# Side-chain recognition between a minibinder and a deazaflavin-dependent oxidoreductase

The surface covered by the binder consisted of a helix near the target's amino terminus, rich in aromatic and aliphatic side chains, together with neighbouring loops. The target was a nitroreductase family deazaflavin-dependent oxidoreductase from Actinomycetota, and the binder was a helical miniprotein of 93 residues. Nothing here was measured: the structures were predicted, and every statement about binding was inferred from them.

Target sequence: MARTKNQARLPPRWFIRTAWTVHRALYRWTGGRLGLRRPRPGAWGIMWLHTVGRRSGREHSVMLGYVEDGPNLVTLAMNGWGEGEPAWWLNLQAGPKTRVDLVGGPRLVTGRAAEGDERERLWARWREIDTELDAFAARRPGTTAVVVLEPRTG

Starting binder sequence: GLSKEVKEVFLLVAEHFEEYAEIEDDELALKVFRKNFKKVRDKVSKLSQKDVEIIATEILKVLEGNMFKYKTWNAISRFLKEAAKHLRRLAAQ

The predicted pose of the binder on its target:
Amino acid sequence: MARTKNQARLPPRWFIRTAWTVHRALYRWTGGRLGLRRPRPGAWGIMWLHTVGRRSGREHSVMLGYVEDGPNLVTLAMNGWGEGEPAWWLNLQAGPKTRVDLVGGPRLVTGRAAEGDERERLWARWREIDTELDAFAARRPGTTAVVVLEPRTG
Amino acid sequence: GLSKEVKEVFLLVAEHFEEYAEIEDDELALKVFRKNFKKVRDKVSKLSQKDVEIIATEILKVLEGNMFKYKTWNAISRFLKEAAKHLRRLAAQ
Repeated sequence: MARTKNQARLPPRWFIRTAWTVHRALYRWTGGRLGLRRPRPGAWGIMWLHTVGRRSGREHSVMLGYVEDGPNLVTLAMNGWGEGEPAWWLNLQAGPKTRVDLVGGPRLVTGRAAEGDERERLWARWREIDTELDAFAARRPGTTAVVVLEPRTG
Repeated sequence: GLSKEVKEVFLLVAEHFEEYAEIEDDELALKVFRKNFKKVRDKVSKLSQKDVEIIATEILKVLEGNMFKYKTWNAISRFLKEAAKHLRRLAAQ
């Protein structure tokens, strides 16, 4: 008896767009403090990443899960709500020097993709938290970037 | 306890979630959301920072982690109904 594969379906576009609007409002209403969390064993931290729109020139903010790797913050450019590359990752590639808001305050960072052994190690660490990581990644047409945010002084 | 104003916002948001749970059409849902969000924003703009932070904290708790679970309209509809029930319970305390 042939098994019917469940095809991954994305949430309706309205849900994705409205969720973004709500999260941005919550952030603004609380002066950039609400929703932040340090990473814990088995659980992502939560940070706000700020980017400049590569086409618009406007500042955009996004709430991302992250883990720590020494001094570095690590997140994935997985568009969990939709297809394609997340806008924040495209913006970050065009303007890698930016800032994040963490529980302990803002931090200046430079963003880059992890490569080779670094990528594979960090992917494995993310998988420890998200047991469905490989399944979601396999549904995306390209390689999901592992994004490293390195602290910078200026 | 929660202030009367915070409870009123939770009841309003619960009502909005229940409404969205019945809308499958993207264009209609966005139109309804824009109108509803303005009402919530206007109400929140009149509150103390303490009350605003309470509202935002509880709404974020409801939303956190669930954004990645729900892949169908039916799953989103159920999530919104459960979220509304939770907010109504908070308002009843």

Each step introduced one or two mutations into the parent, meaning the best binder design up to that point, and was judged against it.

1. The mutation p.Ala56Phe, in helix 3, gave a poorer predicted binder and was set aside. The binder's alanine had rested against target Leu26 and Leu34, whereas the variant could not be placed reliably on the target. A phenyl ring was probably too bulky for a site that had held a methyl group.

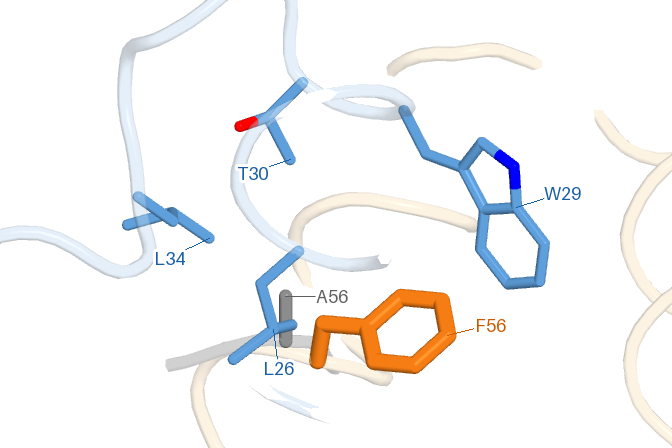
The site of p.Ala56Phe, with the old side chain in gray, the new one in orange, and target Leu26, Trp29, Thr30 and Leu34 in blue. These views use one predicted model apiece and draw its polar contacts as dashes; the description keeps to bonds found in a majority of the models.

2. Also in helix 3, p.Glu53Ser was predicted to be harmless but no improvement, so the parent was kept. The glutamate had lain against target Thr30, and the shorter serine found no lasting partner. Although a few contacts changed elsewhere, the result suggested that this one contributed little.

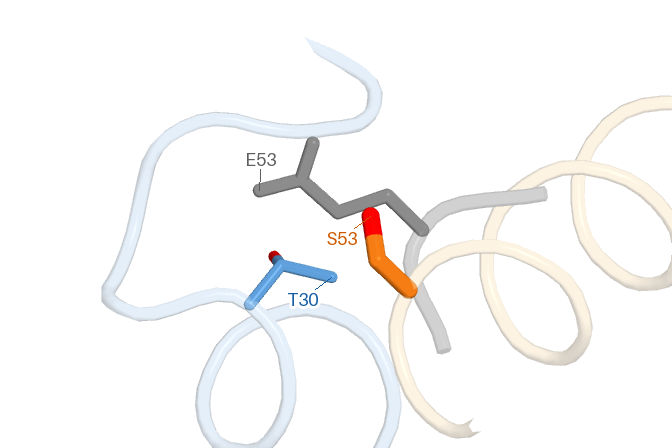
The mutation p.Glu53Ser beside target Thr30.

3. With p.Ala29Gly, in helix 2, the design came out far ahead in the prediction and became the parent. Alanine had sat against target Trp14; glycine only grazed it, and the binder shifted. Binder Ile23 now lay against Trp14 and made a backbone hydrogen bond to it, while binder Glu24 formed a salt bridge with target Arg9. Binder Asp26, Leu30 and Phe37 lost contacts with target Trp14, Arg17 and Trp29, respectively. Glycine usually destabilizes a helix, but removing the methyl group apparently let the preceding loop settle onto the target.

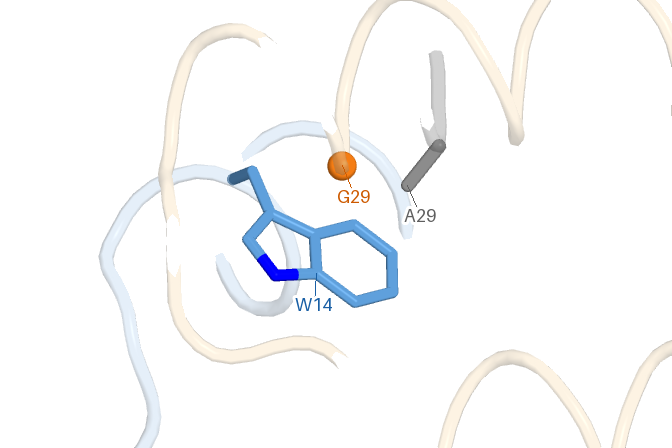
The mutation p.Ala29Gly beside target Trp14.

4. The pair p.Arg41Glu, in helix 2, and p.Met67Tyr, in helix 3, had a positive predicted effect, and both were carried forward. In the parent, Arg41 had only brushed target Trp29, and Met67 target His23. The glutamate now rested on Trp29, while the tyrosine lay against target Ala19, Trp20 and His23 and hydrogen-bonded to the histidine. Binder Phe37 regained target Trp29, although binder Lys71 lost a salt bridge to target Glu132. Either the charge reversal near target Arg28 or the larger ring could have helped; the step did not separate them.

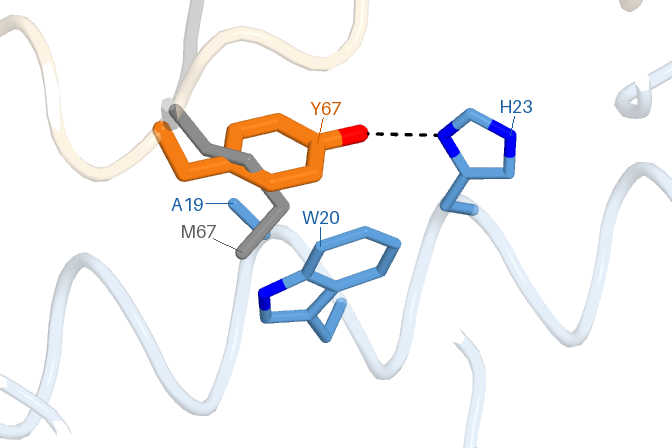
The mutation p.Met67Tyr with target Ala19, Trp20 and His23.

5. Combining p.Tyr20Arg, in helix 1, with p.Ala56Lys gave a far poorer predicted binder, which was discarded. The original residues had contacted target Trp14 and Leu26, respectively, and the variant yielded no trustworthy arrangement of the complex. Both mutations brought long, positively charged side chains to hydrophobic contacts on an arginine-rich surface, so either could have been responsible.

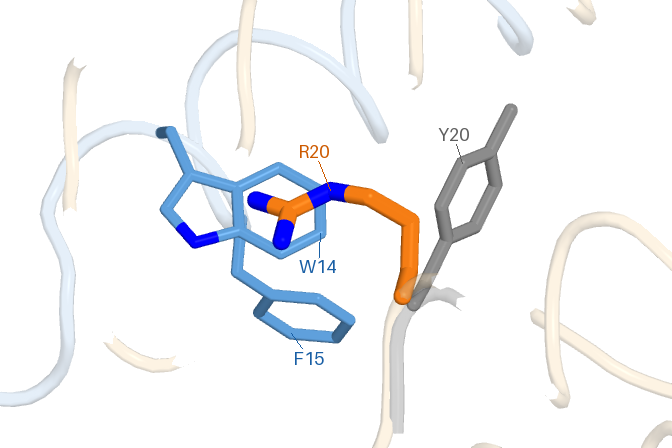
The mutation p.Tyr20Arg, laid onto the parent's pose, with target Trp14 and Phe15.

6. The helix 2 variant p.Phe37Leu underperformed severely in silico, and the parent stood. Phenylalanine had spanned target Val22, Ala25 and Trp29, but leucine merely skimmed target Thr21. New contacts from binder Trp73 to target Arg9 and Pro11 did not compensate. Hydrophobicity alone seemed insufficient here without the reach and flat face of the ring.

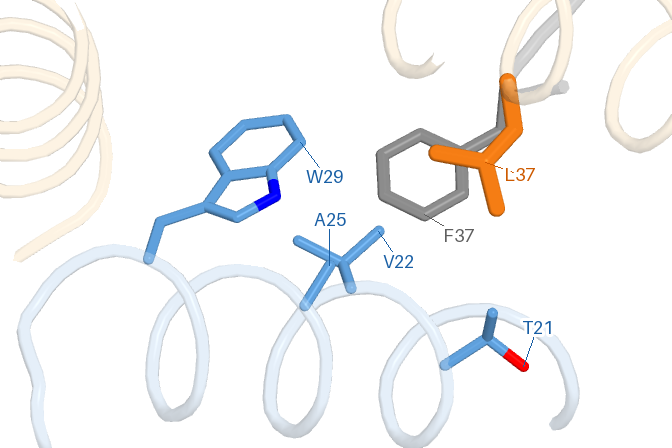
The mutation p.Phe37Leu with target Thr21, Val22, Ala25 and Trp29.

7. Together, p.Glu41Gln and the helix 3 mutation p.Lys69Arg were predicted to be harmful and were not kept. The glutamate's contact with target Trp29 gave way to a glancing one between glutamine and target Arg28, and binder Phe37 lost its hold on target Val22 and Trp29. Lysine and arginine alike scarcely reached target Trp44. The contacts therefore hinted at a disturbance along helix 2, although neither mutation was tested alone.

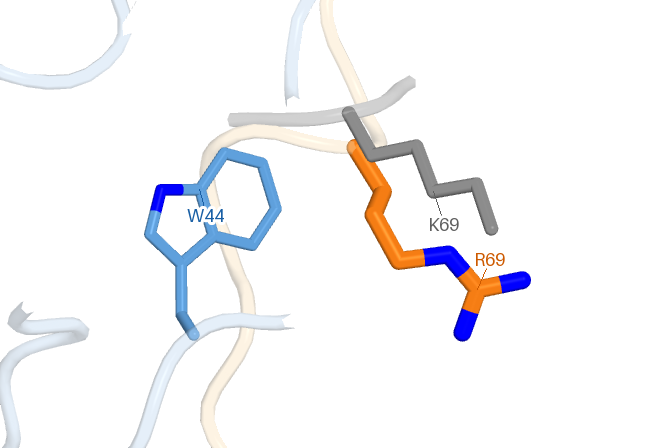
The mutation p.Lys69Arg beside target Trp44.

8. The predicted effect of p.Asn74Asp, in helix 4, was negative, leaving the parent in place. Asparagine had made no persistent contact, whereas aspartate formed a salt bridge with target Arg9. The contacts did not explain the outcome, which showed that an added ion pair need not improve a design.

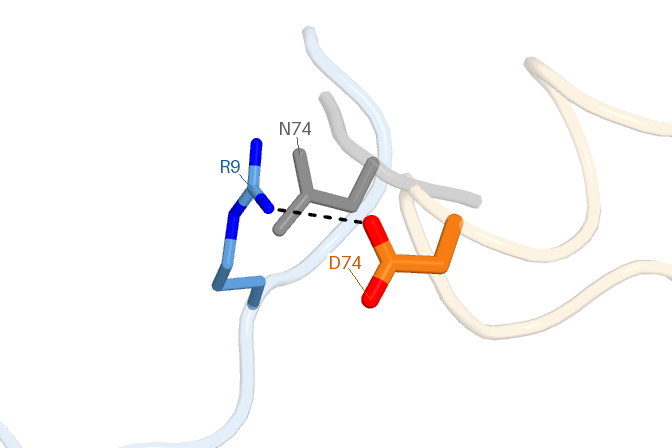
The mutation p.Asn74Asp beside target Arg9.

9. A variant carrying p.Phe33Leu, in helix 2, and p.Ala56Leu came out far behind in the prediction and was dropped. Binder Phe33 had covered target Thr18, Thr21 and Val22, and the alanine had met target Leu26. No dependable binding mode emerged for the variant. Loss of the ring, crowding at binder position 56, or both may have spoiled the fit against the target helix.

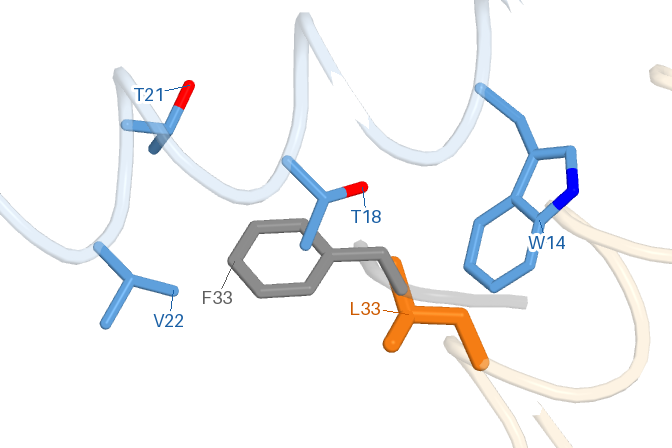
The mutation p.Phe33Leu with target Trp14, Thr18, Thr21 and Val22.

10. With p.Phe17Tyr, in helix 1, and the reversion p.Tyr67Met, the design outperformed the parent in silico and replaced it. Neither residue at binder position 17 made a sustained target contact. Methionine gave up the tyrosine's hydrogen bond and its contacts with target Ala19 and Trp20, lying instead against target His23 and Met63. Elsewhere, binder Phe33 reached target Trp14, binder Phe37 reached target Thr21, and binder Glu41 exchanged target Trp29 for a salt bridge with target Arg28. Better seating of helix 2 may have accounted for the gain, but neither mutation could be credited alone.

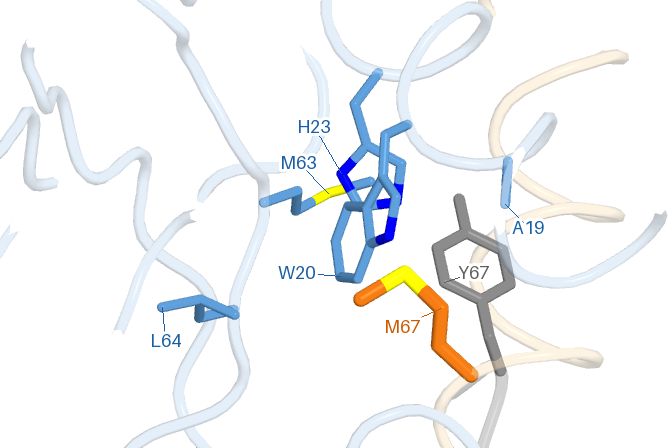
The mutation p.Tyr67Met with target Ala19, Trp20, His23, Met63 and Leu64.

11. Applied to the new parent, p.Phe37Leu was predicted to be very harmful and was rejected. The ring had covered target Thr21, Val22, Ala25 and Trp29, while leucine kept only a faint touch on Thr21. Binder Ile59 also parted from target Trp29. The same result in two backgrounds strengthened the case for a broad aromatic side chain here.

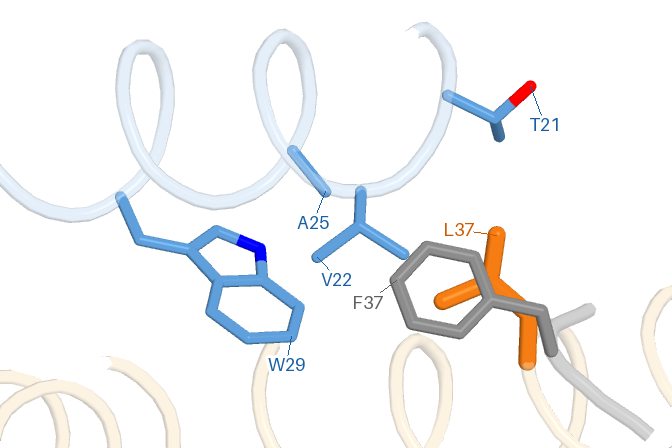
The mutation p.Phe37Leu facing target Thr21, Val22, Ala25 and Trp29.

12. The loop mutation p.Glu24Gln and the helix 3 mutation p.Leu60Phe had a strongly negative predicted effect, and neither was retained. Neutral glutamine lost the salt bridge to target Arg9 and only grazed target Pro12 and Trp14. Phenylalanine kept the leucine's contacts with target Leu26, Leu34 and Met63 and added target His23 and Gly35, but binder Phe33, Glu53 and Ile59 lost contacts. The missing charge, or a ring that displaced its neighbours, could have outweighed the added packing.

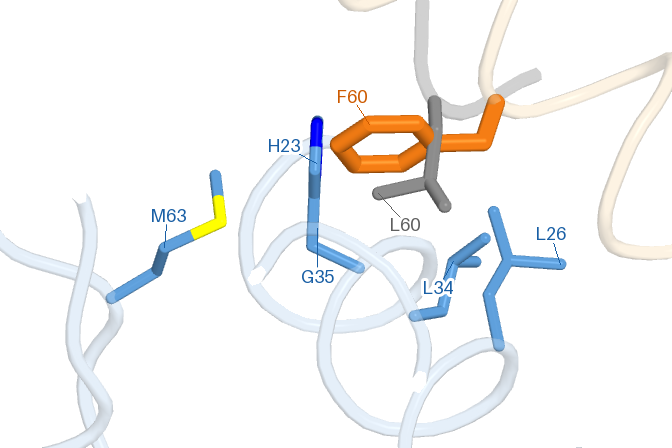
The mutation p.Leu60Phe with target His23, Leu26, Leu34, Gly35 and Met63.

13. Pairing p.Asp25Leu, in the loop before helix 2, with p.Phe68Thr, in helix 3, produced a much poorer predicted binder, so the parent remained. Binder residue 25 hardly met target Trp14 in either form. Binder Phe68 had nestled among target Trp44, Ile46, Leu64 and Gly65, of which threonine reached only Trp44. Uncovering this hydrophobic patch seemed the likelier cause, though an effect on the loop was not excluded.

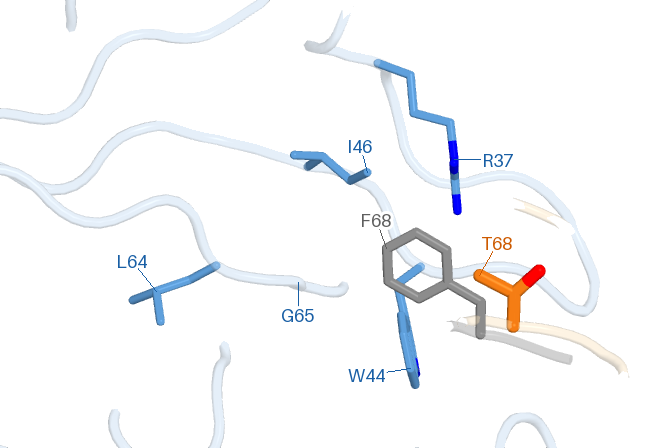
The mutation p.Phe68Thr with target Arg37, Trp44, Ile46, Leu64 and Gly65.

14. The combination of p.Ala56Trp and p.Lys71Leu, the latter in the loop after helix 3, underperformed by a wide margin in silico and was set aside. Tryptophan pressed against target Leu26, Trp29 and Thr30, which alanine had only brushed in this parent, while binder Phe37 and Ile59 both lost target Trp29. Lysine had lain along target Trp81 and Phe136 and formed salt bridges with target Asp130 and Glu132; leucine made only marginal contact with target Pro11 and Trp81. Crowding and the loss of charge pairing were both plausible causes.

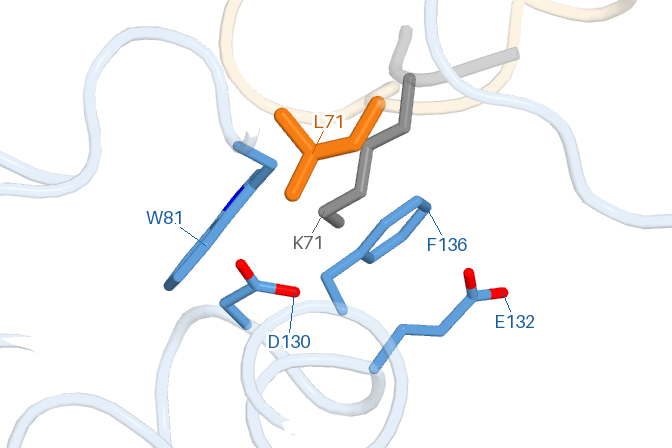
The mutation p.Lys71Leu with target Trp81, Asp130, Glu132 and Phe136.

15. With p.Asp26Tyr, in helix 2, and p.Phe68Asn, the design came out behind in the prediction and was not carried forward. Tyrosine stayed against target Arg13 and Trp14 but traded the aspartate's hydrogen bonds to their backbone for one to target Arg17. Asparagine, like threonine before it, kept target Trp44 and lost target Ile46, Leu64 and Gly65. A small polar residue again appeared ill suited to that patch, although its share of the outcome was unknown.

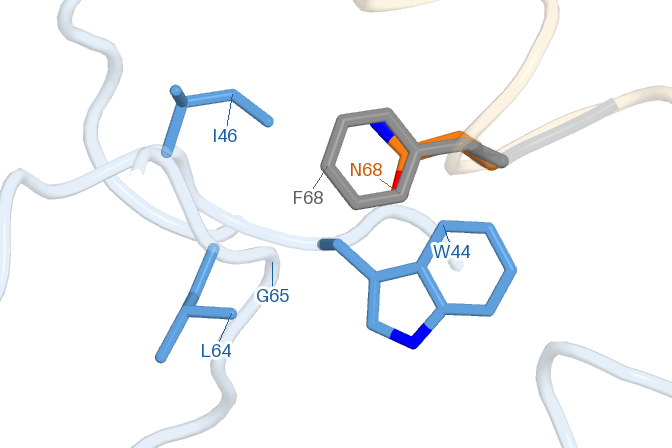
The mutation p.Phe68Asn with target Trp44, Ile46, Leu64 and Gly65.

16. The mutations p.Glu24Asp and p.Leu63His, the latter in helix 3, were jointly predicted to be harmful, and the parent was kept. Aspartate preserved the charge but lost the salt bridge to target Arg9, presumably because it was too short. Leucine had contacted target His23 and Met63, whereas histidine met target Val22 and His23 and hydrogen-bonded to the latter. The bridge from binder Glu41 to target Arg28 also disappeared. Lost ion pairs or the cost of burying a polar ring may have offset the new hydrogen bond.

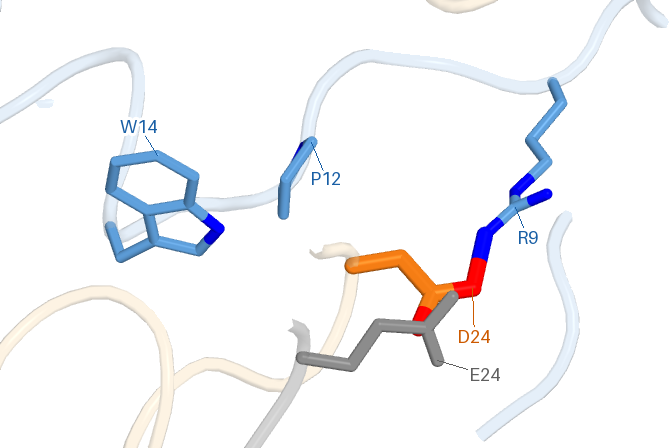
The mutation p.Glu24Asp with target Arg9, Pro12 and Trp14.

The best design of the series was that of step 10, which differed from the start by p.Phe17Tyr, p.Ala29Gly and p.Arg41Glu. It was a far better predicted binder than the starting design, and its interface was modelled with confidence.

Final binder sequence: GLSKEVKEVFLLVAEHYEEYAEIEDDELGLKVFRKNFKKVEDKVSKLSQKDVEIIATEILKVLEGNMFKYKTWNAISRFLKEAAKHLRRLAAQ

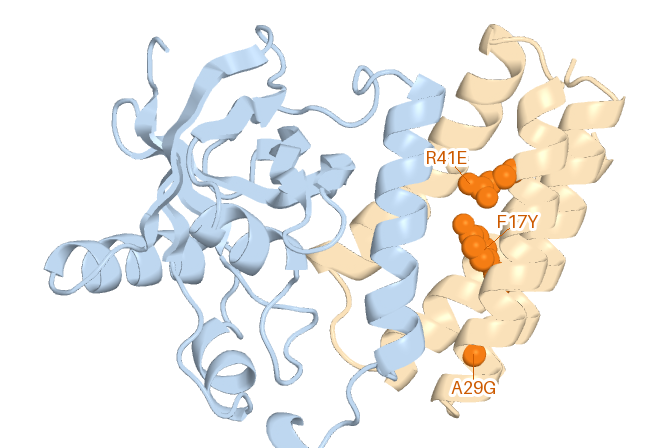
The whole final complex, with the target in pale blue, the binder in pale orange and the side chains that differ from the start as orange spheres.

The predictions favored a binder that covered the target helix with hydrophobic side chains of closely matched size. The clearest cases were binder Phe37, whose ring stretched from target Thr21 to Trp29, and binder Gly29, which appeared to leave room for target Trp14. Paired mutations gave less direct support to binder Phe33 on the same helix, binder Leu60 and Leu63 beside target Met63, and binder Phe68 in the patch around target Trp44 and Ile46. Around this core, the favored design matched charges, pairing binder Glu24 with target Arg9, binder Glu41 with target Arg28, and binder Lys71 with target Asp130 and Glu132, although none of these positions was changed alone.

The predictions disfavored every variant that enlarged binder Ala56, replaced an interface phenylalanine with a smaller residue, or shortened or neutralized those charged side chains. An extra hydrogen bond or salt bridge was no assurance of better predicted binding. The preferred pattern on the binder was aromatic rings at positions 33, 37 and 68, very small residues at 29 and 56, and complementary charges long enough to reach their partners.